The target was the HTH-type transcriptional repressor YtrA, from the Terrabacteria group.

Target sequence: MELPIRLSKSSREPIYHQIENQLKALIAGGQLPEGTPLPSIRALSKDLETSAITIRRAYQDLEYQGFIQTTQGKGTFVAQVEDSMKQQVKVSEVYQTIENAVETALSYDYTIEQIKEIFTEVIDSHRKGGS

Starting minibinder: QWSRKTLKKIFERIADDYFDDDDDDDDDDGNGDGNSAFSQFLFSVAAGMDNDDDAAYDALNAFLS

Nothing was measured in a lab: every structure and outcome here was a computer prediction.

Round 1 tried E12A+D21F. The binder's Glu12 grazed target Ser51, and its loop residue Asp21 formed a salt bridge with target Arg56. These substitutions sent predicted affinity sharply down. No reliable complex emerged, possibly because phenylalanine could not replace the charge pairing. The start remained the running best.

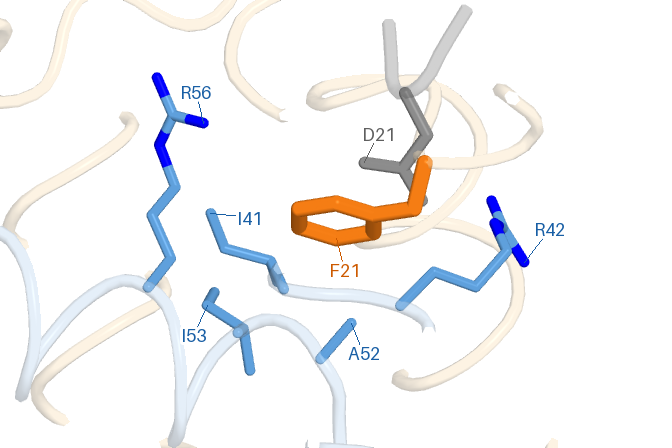
D21F near target Arg42, Ile53 and Arg56, with the old side chain gray, the new one orange and target residues blue. The close-ups each come from a single predicted structure, whose polar contacts are dashed; the text counts only contacts that most of the models share.

Round 2 tried F19R+D26E. Phe19, on the binder's first helix, lay against target Ile53 and Arg56, while loop residue Asp26 skimmed target Lys74 and Gly75. For this pair, modelled binding got far worse, with no clear placement. Arg19 may have been repelled by the target's arginine.

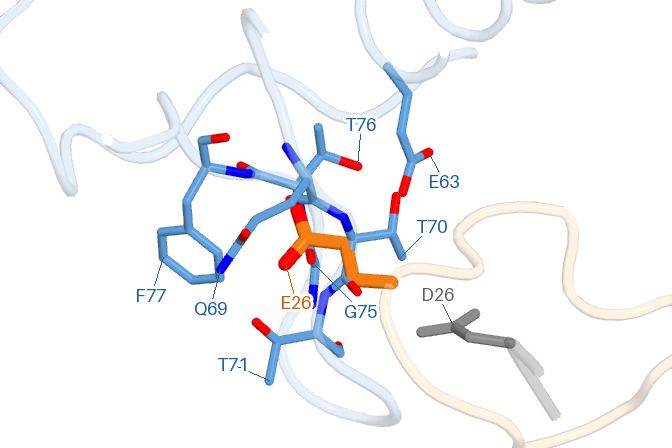
D26E overlaid on the earlier pose, near target Thr70, Thr71 and Gly75.

Round 3 put F11L+E12K in the first helix, where Phe11 rested on target Ile53 and Glu12 brushed target Ser51. With these, the binder was predicted to grip better, and became the running best. Leu11 kept the hydrophobic contact, Lys12 had no stable partner, and binder Asp23 now leaned on target Arg42. Leucine may have fitted more comfortably, though neither substitution was tested alone.

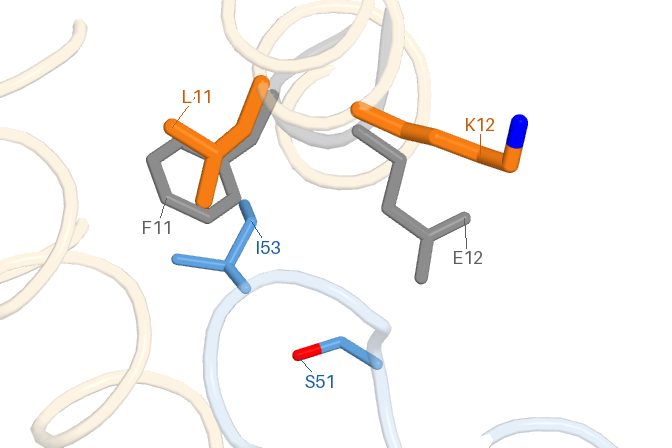
F11L+E12K with target Ser51 and Ile53.

Round 4 tried D21Q+D23E+S44Y. Binder Asp21 and Asp23 formed salt bridges with target Arg56 and Arg42 respectively, and Ser44, on the second helix, just reached target Arg57. The modification cut computed affinity steeply and left the pose uncertain. Disturbing both bridges while adding a bulky ring could have been responsible.

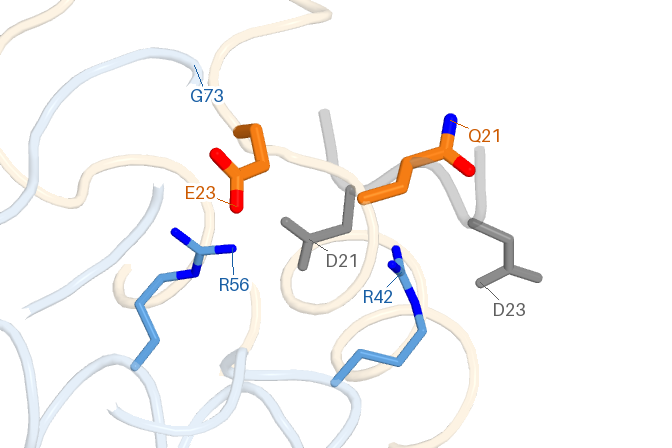
D21Q+D23E overlaid on the earlier pose, with target Arg42, Arg56 and Gly73.

Round 5 tried L11R+D28Q. Binder Leu11 met target Ile53, while loop residue Asp28 sat against target Ser40 and Ile41 and hydrogen-bonded to the backbone of Ile41 and Arg42. Here, predicted binding got much worse, and no dependable pose appeared. A charge beside isoleucine was probably costly, and glutamine may have suited those backbone groups less than aspartate.

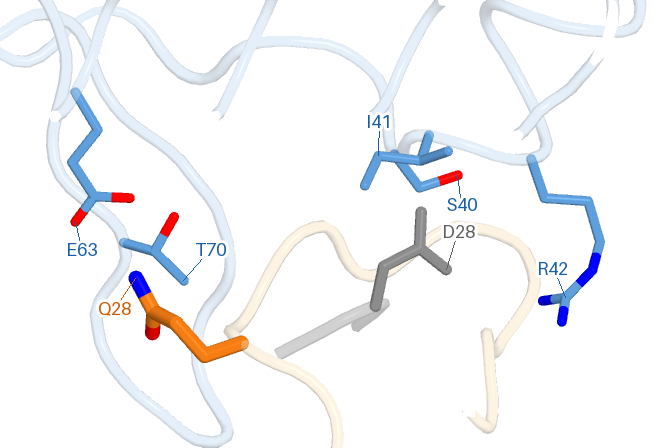
D28Q overlaid on the earlier pose, with target Ser40, Ile41 and Arg42.

Round 6 put L42Y+A46L in the second helix, where Leu42 lightly touched target Ile53 and Ala46 sat directly against it. With both, the modelled grip was far weaker. The binder could not be placed reliably, perhaps because larger side chains crowded that isoleucine.

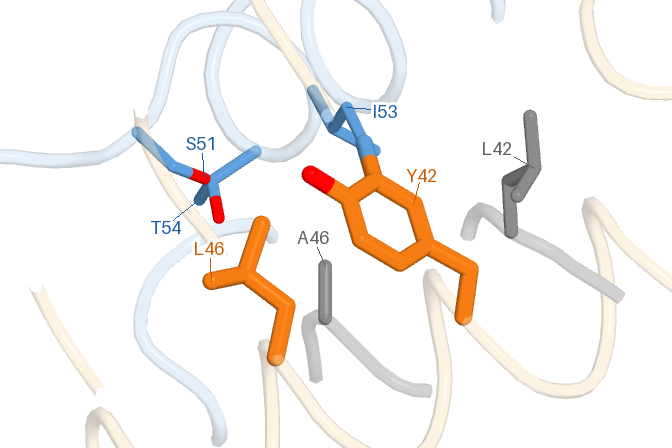
L42Y+A46L with target Ser51, Ile53 and Thr54.

Round 7 tried D23L+D27E+F43I. In the binder's loop, Asp23 paired with target Arg42 and Asp27 touched target Gly73. On its second helix, Phe43 spanned target Ile53, Arg56, Arg57 and Gln60. Through these changes, expected affinity fell a long way, leaving no convincing complex. Isoleucine may have failed to cover the ring's broad patch, though the acid at 23 was also gone.

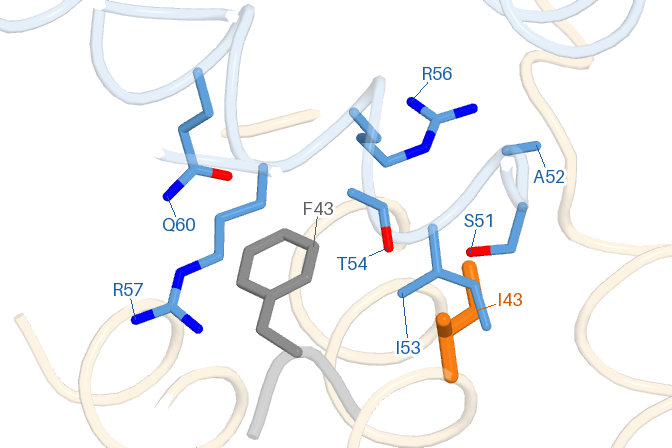
F43I overlaid on the earlier pose, with target Ile53, Arg56, Arg57 and Gln60.

Round 8 tried D21Y+G34H+F43I. Besides Phe43, this replaced binder Asp21, bridged to target Arg56, and loop residue Gly34, which grazed target Gln60. As for predicted binding, it got far worse, with the pose unresolved. Losing the ring was again a suspect, as was losing the charge or glycine's flexibility.

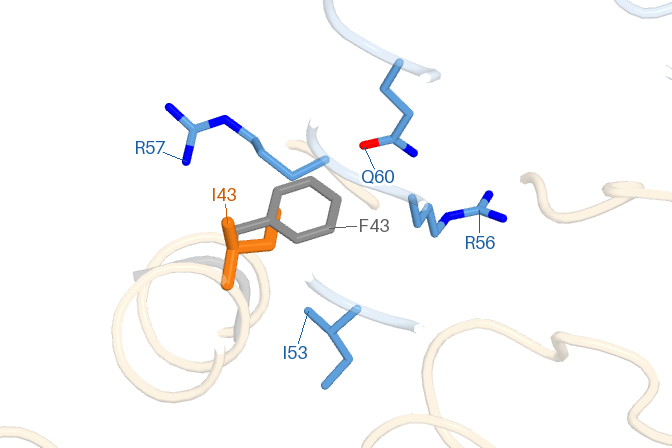
F43I with target Ile53, Arg56, Arg57 and Gln60.

Round 9 tried K12E+S44D+N51Q. Binder Lys12 and second-helix Asn51 had no lasting contacts, and Ser44 brushed target Arg57. With this trio, the computed grip improved, giving a new running best.

Asp44 formed a salt bridge with target Arg57, which also gained a backbone hydrogen bond with binder Phe43. Gln51 hydrogen-bonded to the backbone of target Ser11, while the restored Glu12 only skimmed target Ser51 and Ile53. The new polar links plausibly outweighed the loop's lost packing against target Arg42 and Gly73.

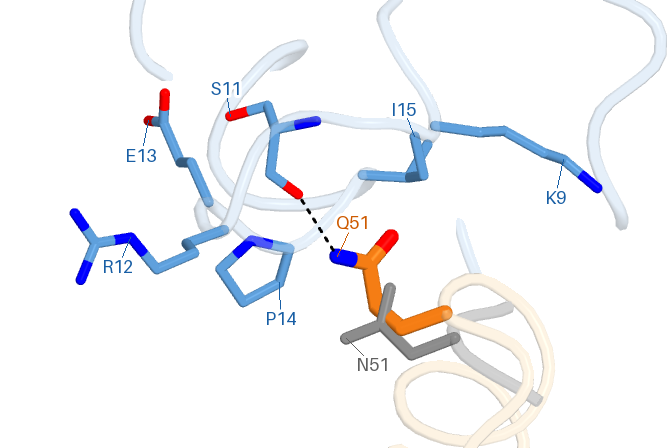
N51Q with target Lys9, Ser11, Pro14 and Ile15.

Round 10 tried D22A+F43Y. Loop residue Asp22 had no regular partner, while Phe43 still covered its patch around target Arg56 and Arg57. The pair lowered predicted affinity drastically, and no trustworthy pose remained. Tyrosine's hydroxyl may not have fitted, although an indirect role for Asp22 could not be excluded.

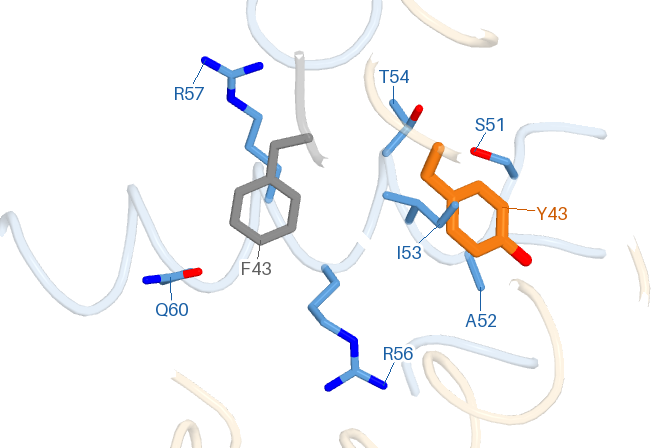
F43Y overlaid on the earlier pose, with target Ile53, Arg56, Arg57 and Gln60.

Round 11 tried D28A+Q40R. Binder Asp28 by now lacked a consistent contact, and second-helix Gln40 grazed target Arg57. In this case, modelled binding stayed about where it was, and the running best was kept. The pose shifted, with Arg40 near the like-charged target Arg57 and binder Asp23 bridging to target Arg42. Those effects may have cancelled.

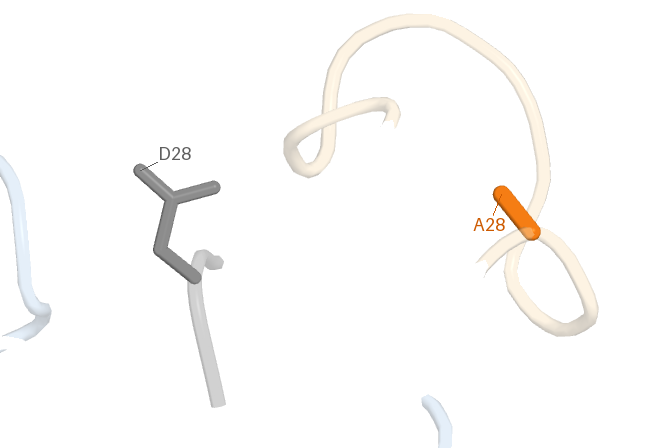
D28A with the old binder overlaid on the new pose, and no target residue near enough to draw.

Round 12 tried F19H+L42Y+F43L. Binder Phe19 rested on target Arg56, Leu42 brushed target Ile53, and Phe43 contacted both, plus target Arg57 and Gln60. With these substitutions, the binder was expected to hold far less well. It had no clear placement, possibly because both phenylalanines gave way to smaller packing surfaces.

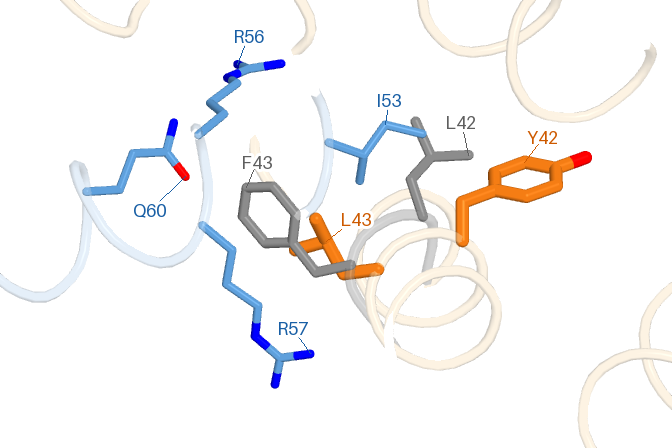
L42Y+F43L with target Ile53, Arg56, Arg57 and Gln60.

Round 13 tried D21P+F43Y. Binder Asp21 had no persistent contact at this stage, while Phe43 held its usual patch. So modified, the binder lost a great deal of predicted affinity and had no credible pose. The hydroxyl came under suspicion again, though proline could also have distorted the loop.

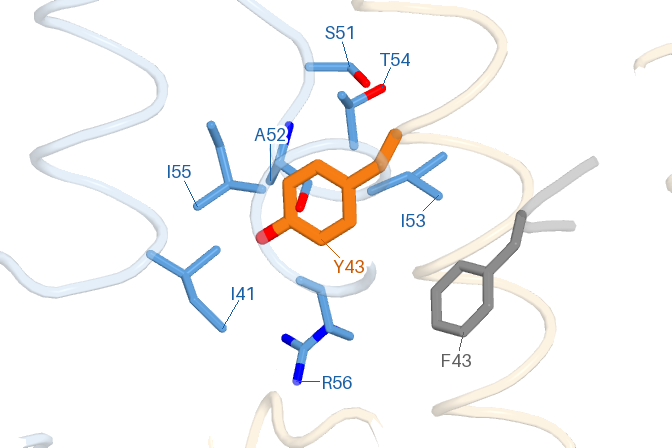
F43Y overlaid on the earlier pose, with target Ile41, Ile53 and Arg56.

Round 14 tried N31T+D44L. Loop residue Asn31 just reached target Arg56, and binder Asp44 paired with target Arg57. When it came to this pair, computed binding got much worse. The pose moved, neither new residue kept a contact, and Phe43's backbone hydrogen bond disappeared. This suggested that the acid at 44 had helped anchor the helix.

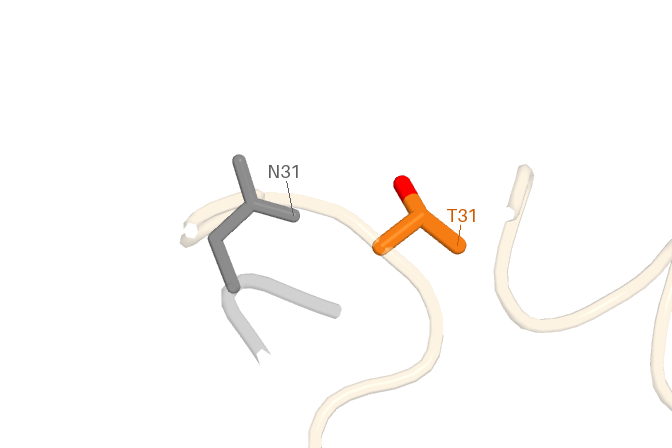
N31T with the old binder overlaid on the new pose, and no target residue near enough to draw.

Round 15 tried F19W+Q51H. Binder Phe19 lay on target Arg56, and Gln51 bonded to the backbone of target Ser11. With both changes, the predicted grip tightened, and this became the running best.

In a shifted pose, Trp19 reached target Ile53 as well as Arg56. His51 nestled against target Lys9, Pro14 and Ile15, hydrogen-bonding to the backbone of Lys9 and Ile15, and binder Asp50 gained packing on target Thr54. Either new ring may have helped by covering more surface.

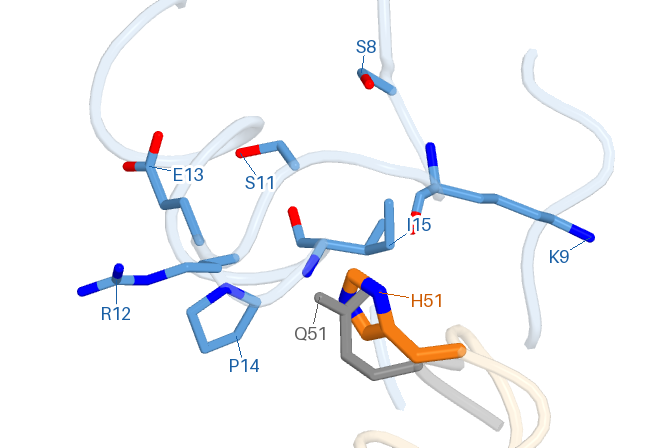
Q51H with target Lys9, Ser11, Pro14 and Ile15.

Round 16 tried D26S+D50E. Binder Asp26 skimmed target Ser40 and Ile41, while second-helix Asp50 sat against target Ile15 and Thr54, hydrogen-bonding to the latter. These substitutions lowered modelled affinity and were dropped. Ser26 had no stable contact. Glu50 kept aspartate's partners, but binder Ala47 lost target Tyr16 and His51 lost target Lys9, so the longer side chain may have nudged the helix away.

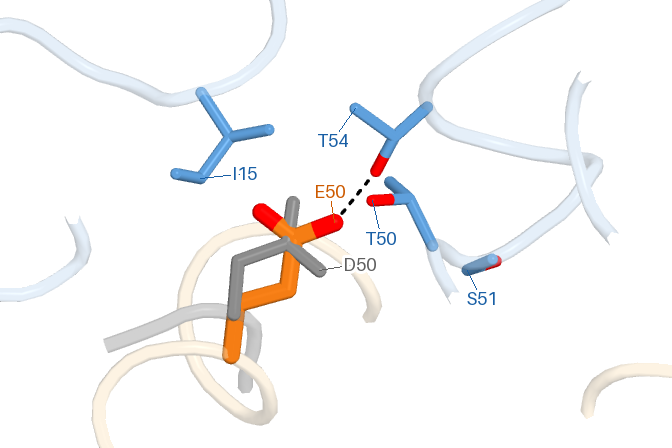
D50E with target Ile15, Thr50, Ser51 and Thr54.

The overall best came from round 15. It carried F11L+F19W+S44D+N51H and was predicted to bind far better than the start, with a confidently modelled interface.

Final sequence: QWSRKTLKKILERIADDYWDDDDDDDDDDGNGDGNSAFSQFLFDVAAGMDHDDDAAYDALNAFLS

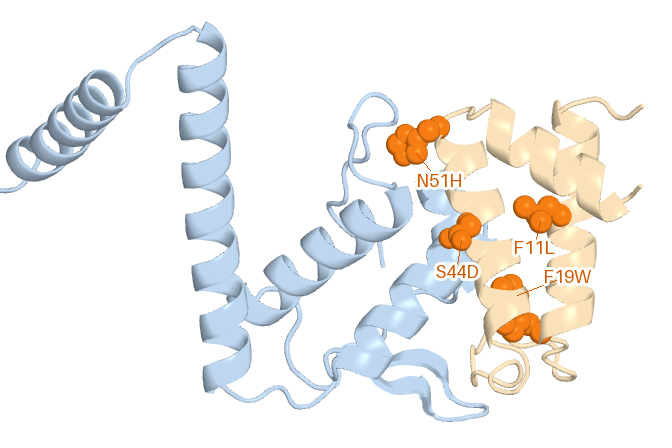
The final complex, with the target pale blue, the binder pale orange and side chains that differ from the start as orange spheres.

The predictions favored hydrophobic cover around target Ile53: Leu11 and Trp19 on the binder, small alanines at 15 and 46, and Phe43, which also spanned target Arg56, Arg57 and Gln60. Beside that patch, they favored aspartates at binder positions 21 and 44, facing target Arg56 and Arg57. Farther along, binder Ala47 met target Tyr16, the short acid Asp50 met target Ile15 and Thr54, and His51 supplied a hydrogen-bonding ring near target Lys9 and Ile15. Binder Asp27 added loop contacts with target Thr70 and Gly73.

Since substitutions always came in groups, single-position lessons remained inferences. Still, the predictions disfavored every variant that replaced binder Phe43, even with tyrosine, removed the acid at 21 or 44, put arginine at 11 or 19, enlarged 42 or 46, or lengthened Asp50.